Fitting an antibody Fv to guanylate kinase

The target is guanylate kinase from Actinomycetota: MGSSTAKPVFVITGTSGEGKSTLARRLVERMPELQLAVSATTRPQRPGEVDGRDYWFISEDEFDRRLGEDDFLEWVELPWGPGYRSGTLLSEIERIRGKGRAPLLEIETTGALAVHDRVPGAVTIFVTAPSREELEKRLRSRATENEGEIEERLDAAEQQLELESAFDHRIVNDDFERAFSELEEIVRGDLECAGTIPARDPSTR

The starting antibody Fv, with its heavy and light chains each numbered sequentially: VH: EVQLVQSGAEVKKPGASVKVSCKASGYTFTRHDIHWVRQAPGQGLEWMGRISPYYGVTNYAQKFQGRVTMTRDTSISTAYMELSRLRSDDTAVYYCARDLRAYWGQGTLVTVSS VL: QSVLTQPPSVSEAPRQRVTISCSGSSSNFEDYDMHWYQQLPGKAPKLLIYYNDERLAGVSDRFSGSKSGTSASLAISGLQSEDEADYYCAAEIDDNIGVVFGGGTKLTVL

Predicted structure:
């Protein structure tokens, strides 16, 4: 029984180094209707990190308890350490919605696909690198001499494009301000659409 | 026990491709990333990329973008790394590693010579 | 040239202590967690130290790690002949997606 006034979940993902964290932070600064979800982790808190801001630092036992309650929307085992785990709690989604805000997740692509599969109506946004986009343009419009090289690059690009097609929106971070404007339009549009079905909300006028 | 068993050594000519396999056992294959790291003779370790097996999501080091393809077959718990348009400086031992921790494959020597 | 710089070799006598350094020139170095690998001759690398100073289970307490400023260190006390190996520092670049290894340090126990 979903609420027609429930705020949509937004997910920003993409390839490493594409500035998606910076885009997400600026989006939250500009749109008070959004709040960045805080991941839970079992790795130890480091000096300078703040519980509830940087991560929800929880024990391995607490992680197992919540996992058994199916309270993780997505989670992974970290590559370093003795098997530390991190993930996004459904209770974190509920906490943000309880403040009247739409959750924004900035997470790895595997987690983003899990959210896409498990959260009806989640809006997923893939941010991609300009150098990759430029390479695709060169391969398609101005193919160079090495046909074998071109075919293998096209095969790799096609695999990546198929992955990207699993998401609702794709943004090339070619120019930060242009990419941010596109991101803001997508998010604002979906927030307005979700707000057009609330009981007696005059702002939808 | 966790094991990563790689395919055998290969000899290739410049311009060819090579596909190295990494068969995993002893754990839930889809819950852990597989990384690929190579080491040219007498040289250091070089990270090539990773694959997250559940959805097949990959991330490649910029140096290998356009030449490397990482895939997996979850039905047989096997990851693959394919490197195309080989050249002599691709001669190396290629390792797969689970999460870059204690579990590494035995390594696969790929020799590129005319 | 590697983003992470290690001396190419170090040597020390048995039962002594050696320190292997790993440095970066980037202002972001303080934000990276450092990890250390041992590679015995003819073998695959093995993680020793993660998140700067944590030992992986089963690793002797003769191995320790530290990090400050633009430098990180792996220290090995009570040197033994089986410690002869190549040692690599490594760090993740963004969002735990990319990894860079240092150039490696060959340790000789004289």
């Amino acid at each position: 029984m979903g609420s027609s006034t429930a705020k949509p979940v937004f997910v920003i993902t993409g390839t490493s180094g594409e500035g998606k964290s910076t885009l997400a932070r600026r989006l939250v600064e500009r749109m008070p209707e959004l709040q960045l979800a805080v991941s839970a982790t079992t790795r130890p808190q480091r000096p300078g990190e703040v519980d509830g801001r940087d991560y929800w630092f929880i024990s391995e036992d607490e992680f197992d308890r919540r996992l058994g309650e199916d309270d993780f929307l997505e989670w992974v085992e970290l590559p370093w350490g003795p098997g530390y785990r991190s993930g996004t709690l459904l209770s974190e989604i509920e906490r943000i919605r309880g403040k009247g805000r739409a959750p924004l997740l900035e997470i790895e692509t595997t987690g983003a696909l899990a959210v896409h599969d498990r959260v009806p109506g989640a809006v997923t946004i893939f941010v991609t690198a300009p150098s990759r986009e430029e390479l695709e343009k060169r391969l398609r419009s101005r193919a160079t001499e090495n046909e074998g090289e071109i075919e293998e690059r096209l095969d790799a690009a096609e695999q990546q494009l198929e992955l990207e097609s699993a998401f609702d929106h794709r943004i090339v971070n070619d120019d930060f301000e242009r990419a941010f404007s596109e991101l803001e339009e997508i998010v604002r549009g979906d927030l307005e659409c979700a707000g057009t079905i609330p009981a007696r909300d005059p702002s939808t006028r | 026990e966790v094991q990563l068993v790689q395919s055998g050594a290969e000899v290739k000519k410049p311009g060819a491709s090579v596909k190295v396999s990494c068969k995993a056992s002893g754990y839930t294959f889809t819950r852990h990333d597989i990384h690929w790291v190579r080491q040219a003779p007498g040289q250091g370790l070089e990270w090539m990329g990773r694959i997250s097996p559940y959805y097949g999501v990959t991330n490649y080091a910029q140096k290998f973008q356009g030449r490397v393809t990482m895939t997996r077959d979850t039905s047989i718990s096997t990851a693959y790394m394919e490197l195309s348009r080989l050249r002599s400086d691709d001669t190396a031992v290629y390792y797969c590693a689970r999460d870059l921790r204690a579990y590494w494959g035995q390594g696969t020597l790929v020799t590129v010579s005319s | 040239q590697s983003v992470l710089t290690q001396p190419p070799s170090v040597s020390e006598a048995p039962r002594q202590r050696v320190t292997i350094s790993c440095s970066g020139s980037s202002s972001n170095f303080e934000d990276y967690d450092m990890h250390w690998y041992q590679q015995l001759p003819g073998k695959a690398p093995k993680l020793l130290i993660y998140y700067n100073d944590e030992r992986l289970a089963g690793v002797s307490d003769r191995f320790s790690g530290s990090k400050s400023g633009t430098s990180a260190s792996l220290a090995i006390s009570g040197l033994q002949s089986e410690d002869e190996a190549d040692y690599y520092c490594a760090a993740e670049i963004d969002d735990n997606i990319g990894v860079v290894f240092g150039g490696g340090t060959k340790l000789t126990v004289l």

All structures and outcomes here are computed predictions, and none comes from a binding measurement.

Will heavy L100D let the binder engage the target more strongly? Prediction: No, far less strongly. Heavy Leu100, in CDR-H3, rests against the target's Trp80, a natural pairing of an aliphatic side chain with an aromatic ring. The mutant has no reliable modelled pose, so its new contacts are unknown. A plausible reading is that, in the starting arrangement, aspartate gives up a hydrophobic contact with nothing to replace it. The starting design remains the current lead.

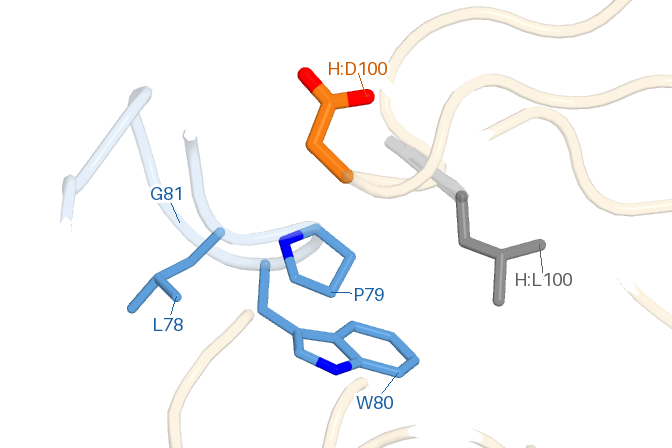
Heavy L100D overlaid on the starting pose near target Pro79 and Trp80, with the old side chain gray, the new one orange and target residues blue. Here and below, any dashes link polar atoms that lie close in one sampled model; the text follows the consensus of the predictions, so the two can differ.

Is light V99Y something I'd regret ordering? Prediction: Probably, as binding gets much worse. Light Val99, in CDR-L3, is another of the side chains gathered around target Trp80. Tyrosine could in principle stack on a tryptophan, but it needs much more room than valine. No convincing complex emerges, and crowding is one possible cause.

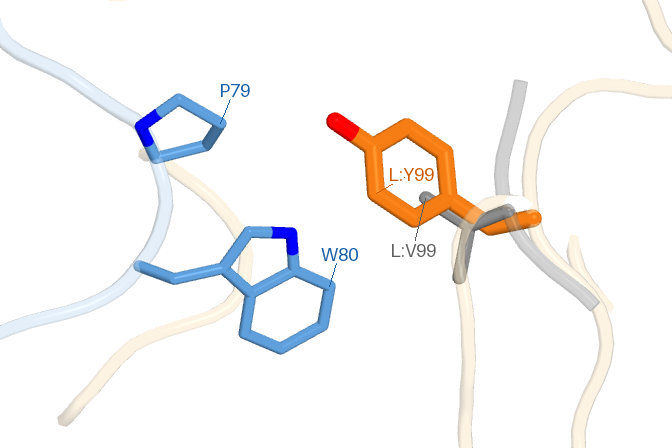
Light V99Y beside target Pro79 and Trp80.

Does light H35N/D95Y reduce binding to the target? Prediction: Yes, sharply. Light His35, in CDR-L1, lies against target Trp80, while light Asp95, in CDR-L3, only grazes target Ser21. Asparagine removes a ring from the tryptophan's surroundings, and tyrosine puts bulk where there was a small acid. The mutant's placement is uncertain, and either substitution could be responsible.

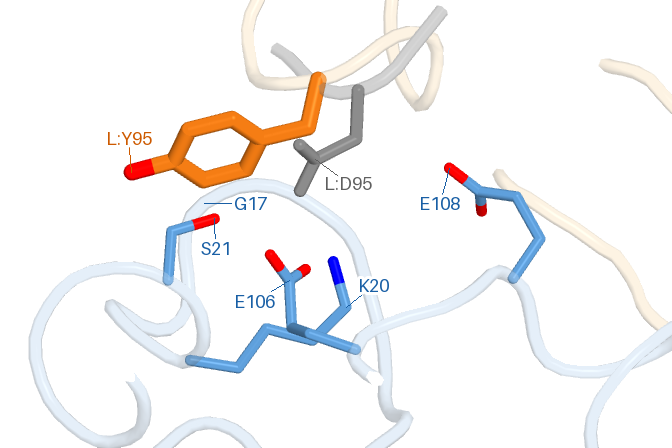
Light D95Y overlaid on the starting pose near target Gly17, Lys20 and Ser21.

Does the light D33W/Y50F mutant bind more tightly than the current lead? Prediction: No, less tightly. Light Asp33, in CDR-L1, forms a salt bridge with target Arg46, and the framework residue light Tyr50 leans on target Gly81, Pro82 and Tyr84. Phenylalanine keeps the ring, whereas tryptophan cannot keep the salt bridge. That makes the lost charge the more obvious suspect, although the two changes are not separated and there is no dependable pose to check.

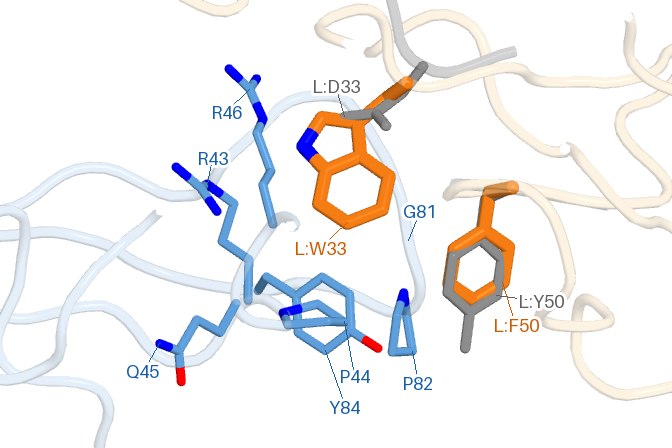
Light D33W/Y50F with target Arg46, Gly81, Pro82 and Tyr84.

Should I expect heavy R31L/light D33E to boost binding? Prediction: No, expect a steep decline. Heavy Arg31, in CDR-H1, lies along target Trp75 and hydrogen bonds to its backbone, something a leucine side chain cannot do. At light position 33, glutamate retains the charge that suits target Arg46 but extends it by one carbon. Lost hydrogen bonding or a misplaced charge could each matter, and the mutant's pose is too doubtful to decide between them.

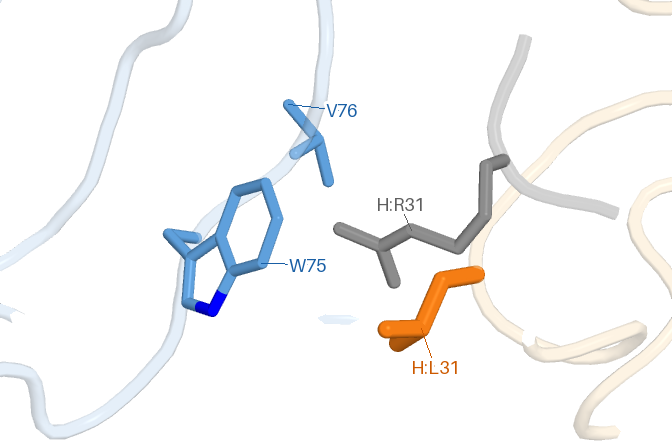
Heavy R31L next to target Trp75 and Val76.

Does heavy L100R/light D95S strengthen or weaken the complex? Prediction: It weakens it greatly. Arginine puts a long, charged side chain where heavy Leu100 meets target Trp80, and serine removes the charge of light Asp95, which makes little contact. No clear binding mode results. As with heavy L100D, the tryptophan may be missing a nonpolar neighbor, though the serine could contribute too.

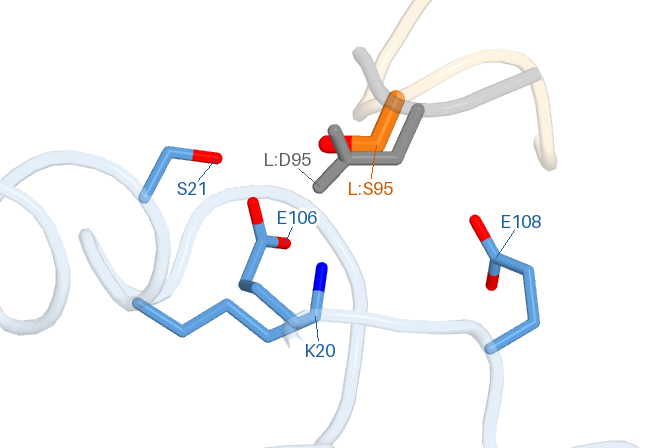
Light D95S overlaid on the starting pose near target Lys20, Ser21 and Glu108.

Will heavy V57I let the binder engage the target more strongly? Prediction: No, much less strongly. Heavy Val57, in CDR-H2, sits against target Thr109 and Leu163. Isoleucine adds just one carbon and keeps the same branched, hydrophobic character, yet the mutant has no trustworthy pose. The contacts do not explain so large an effect on this starting design.

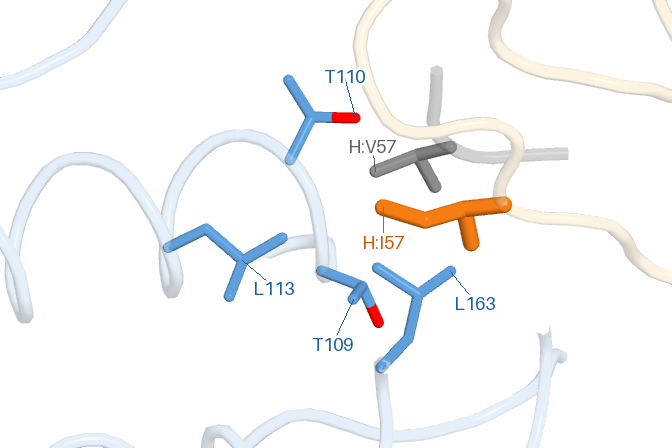
Heavy V57I among target Thr109, Thr110, Leu113 and Leu163.

Would I regret ordering heavy L100Q/light E92D? Prediction: Probably, since binding falls a long way. Both heavy Leu100 and light Glu92, in CDR-L3, touch target Trp80. Glutamine makes the first more polar, and aspartate shortens the second while keeping its charge. With no settled pose, I can only infer that together they leave the tryptophan less well covered.

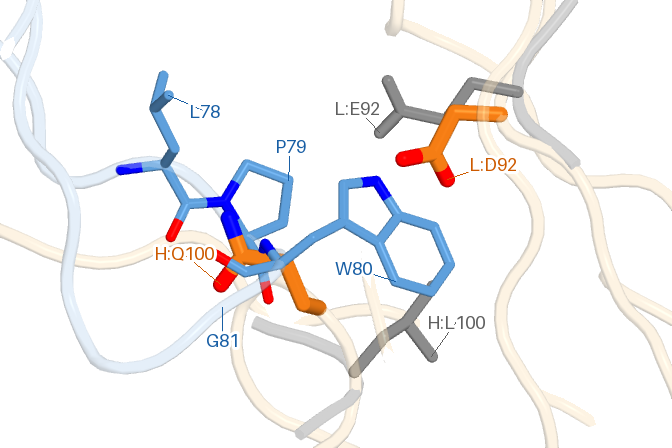
Heavy L100Q/light E92D overlaid on the starting pose around target Pro79, Trp80 and Gly81.

Does heavy H32L/light Y51H reduce binding to the target? Prediction: Yes, by a wide margin. Heavy His32, in CDR-H1, hydrogen bonds to target Glu77, and light Tyr51, in CDR-L2, fits against target Arg43, Trp80 and Tyr84. Leucine offers the glutamate no polar partner, and histidine presents a smaller ring than tyrosine. Either loss might account for the result, but the mutant cannot be placed with confidence. The starting design is still the current lead.

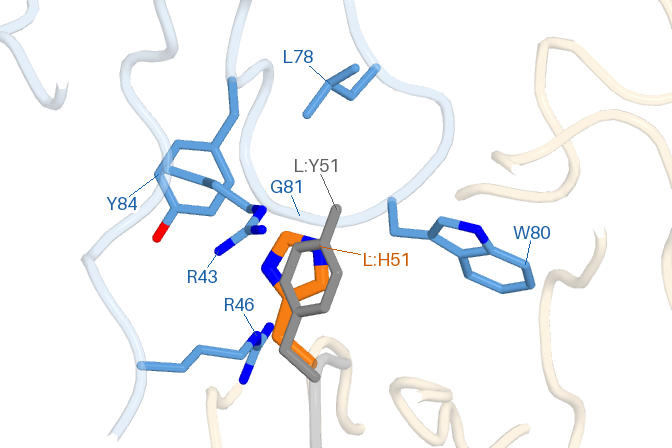
Light Y51H overlaid on the starting pose near target Arg43, Trp80 and Tyr84.

Does the heavy D99G mutant bind more tightly than the current lead? Prediction: Yes, more tightly. Heavy Asp99, in CDR-H3, touches target Pro79 but also holds its negative charge close to target Glu77. Glycine only brushes those residues, and the whole pose shifts. Heavy Arg31 trades its packing on target Trp75 for target Leu67, and heavy Tyr55 loses both its contact with target Leu113 and its hydrogen bond to target Asp117. Heavy Asp33 gains a backbone hydrogen bond to Glu77, although this brings its own acid close by.

Relief of the original repulsion may explain the gain, as may the extra room and backbone freedom that glycine provides. This mutant becomes the current lead.

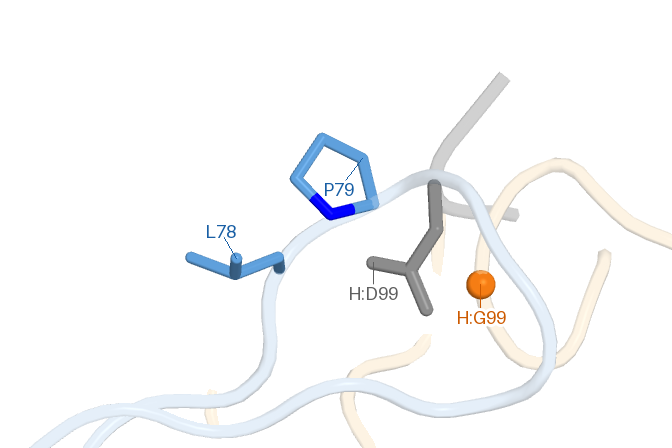
Heavy D99G beside target Leu78 and Pro79.

Should I expect heavy Y55W to boost binding? Prediction: No, expect little change. In the shifted pose, heavy Tyr55 in CDR-H2 rests on target Ala114. Tryptophan keeps that contact, spreads onto target Glu74, Trp75 and Arg118, and hydrogen bonds to the Trp75 backbone. There is evidently room for a larger ring, but the contacts do not show why it brings no benefit. The current lead keeps its tyrosine.

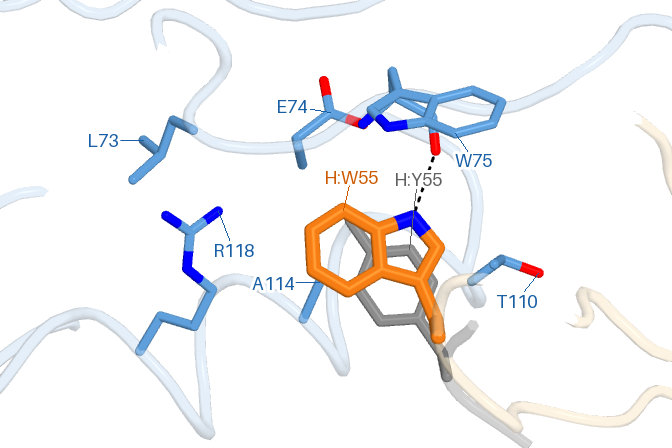
Heavy Y55W with target Glu74, Trp75, Ala114 and Arg118.

Does heavy V57I/light A91S strengthen or weaken the complex? Prediction: It strengthens it. Heavy Val57 now sits on target Thr110 and Leu113, and isoleucine extends that helical contact to Ala114. Heavy Arg50 also gains a hydrogen bond to Thr110. Light position 91, in CDR-L3, makes only a glancing contact with target Trp80 as either alanine or serine.

Heavy V57I alone was predicted to be very damaging in the starting design, where the residue had different neighbors. Perhaps the shifted pose makes room for the extra carbon, but the serine may share the credit. Both substitutions join the current lead.

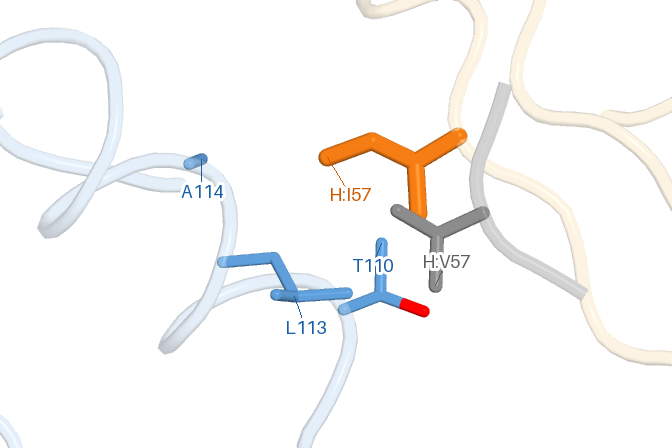
Heavy V57I against target Thr110, Leu113 and Ala114.

Will light Y32N/I97V let the binder engage the target more strongly? Prediction: No, about as strongly. Light Tyr32, in CDR-L1, hydrogen bonds to target Ser16, while the shorter asparagine finds no lasting partner. Light Ile97, in CDR-L3, skims target Thr15 and Thr109, and valine skims target Pro79 instead. A hydrogen bond from heavy Asn59 to target Thr110 also disappears. These contacts seem to be peripheral, and neither substitution is kept.

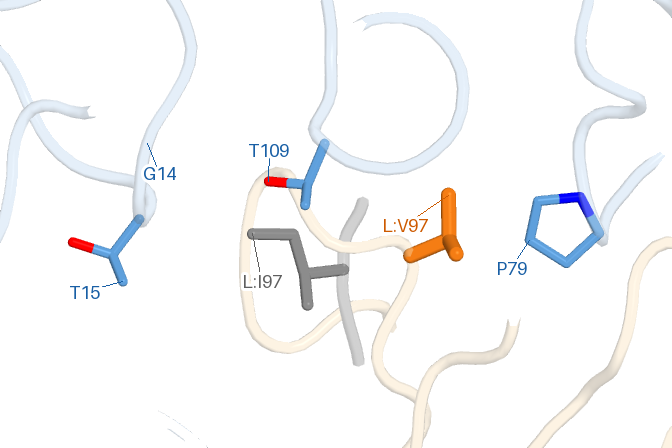
Light I97V near target Thr15, Pro79 and Thr109.

Is heavy L100D/R101F something I'd regret ordering? Prediction: No, it improves binding. In the current lead, heavy Leu100 touches target Trp80, while its CDR-H3 neighbor Arg101 forms a salt bridge with target Glu77 and lies on target Pro82 and Gly83. In the mutant, Phe101 settles against target Pro79 and Trp80, and Asp100 contacts Pro82. Heavy Arg31 picks up salt bridges to target Glu60 and Glu77 and a hydrogen bond to the Gly83 backbone, while heavy Asn59 loses its bond to target Thr110.

The jobs appear to have been reassigned, with phenylalanine covering the tryptophan and Arg31 pairing with the glutamate. That could be why Asp100 is tolerated here after faring so badly alone in the starting design, though the earlier substitutions also differ between the two. The pair is carried into the current lead.

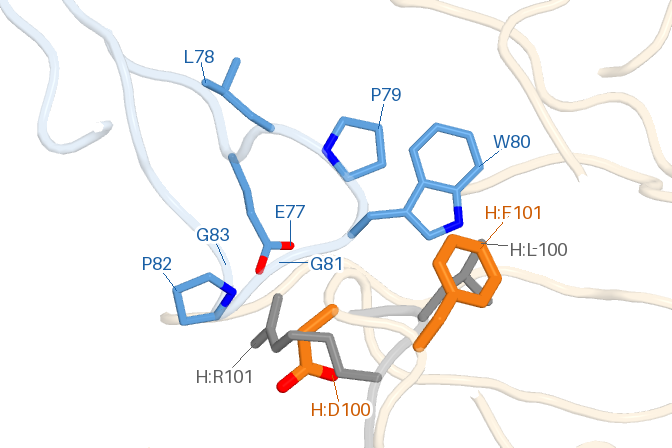
Heavy L100D/R101F with target Glu77, Pro79, Trp80, Pro82 and Gly83.

Does heavy R31N/H32N reduce binding to the target? Prediction: Yes, heavily. Heavy Arg31 bridges target Glu60 and Glu77 and bonds to the Gly83 backbone, despite lying against the like-charged target Arg85. The shorter, neutral asparagine loses all of this and just grazes target Leu67 and Trp75. Heavy Asn32 preserves the histidine's hydrogen bond and packing with Glu77, while light Tyr51 loses a hydrogen bond to the target's Pro79 backbone. The contacts point to the missing arginine as the main cause, though it is not changed alone. The current lead stands.

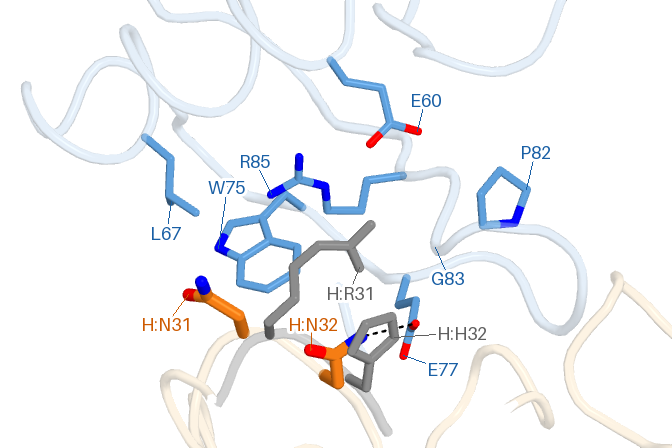
Heavy R31N/H32N with target Glu60, Leu67, Trp75, Glu77 and Arg85.

The best design overall carries heavy V57I/D99G/L100D/R101F and light A91S. It has a confidently modelled interface and is predicted to bind far better than the start.

Its sequence is: VH: EVQLVQSGAEVKKPGASVKVSCKASGYTFTRHDIHWVRQAPGQGLEWMGRISPYYGITNYAQKFQGRVTMTRDTSISTAYMELSRLRSDDTAVYYCARGDFAYWGQGTLVTVSS VL: QSVLTQPPSVSEAPRQRVTISCSGSSSNFEDYDMHWYQQLPGKAPKLLIYYNDERLAGVSDRFSGSKSGTSASLAISGLQSEDEADYYCASEIDDNIGVVFGGGTKLTVL

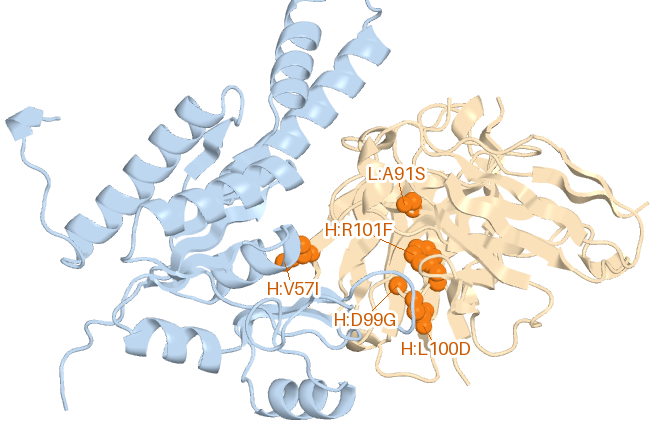
The final complex, with the target pale blue, the binder pale orange and side chains that differ from the start shown as orange spheres.

What the predictions favor first is a close fit around the target loop from Pro79 to Tyr84, especially Trp80. Heavy Phe101 and light His35, Ala90, Glu92 and Val99 surround that tryptophan, with hydrogen bonds from light Tyr37 and the backbone of heavy Gly99. The aromatic rings of light Tyr50 and Tyr51 cover more of the loop. Avoid a bulky ring at light 99, and avoid a polar residue at heavy 100 unless a neighbor such as Phe101 can supply the hydrophobic contact.

The predictions also favor a long, positive side chain at heavy 31 for target Glu60 and Glu77, a hydrogen-bonding residue at heavy 32, and glycine over an acid at heavy 99. On the target helix carrying Thr110, Leu113 and Ala114, they favor a branched hydrophobic residue at heavy 57, sized to the pose, and an aromatic at heavy 55, where tryptophan adds nothing over tyrosine.

Around the edge, the final model pairs light Asp33 with target Arg46, light Asp95 with target Lys20, and heavy framework Arg85 and Arg87 with target Asp155 and Glu152. None of these is tested in isolation, so keeping the complementary charges is the cautious choice. Finally, judge a substitution in its current surroundings, since heavy V57I and L100D are each predicted to be harmful alone at the start, yet both belong to the best design.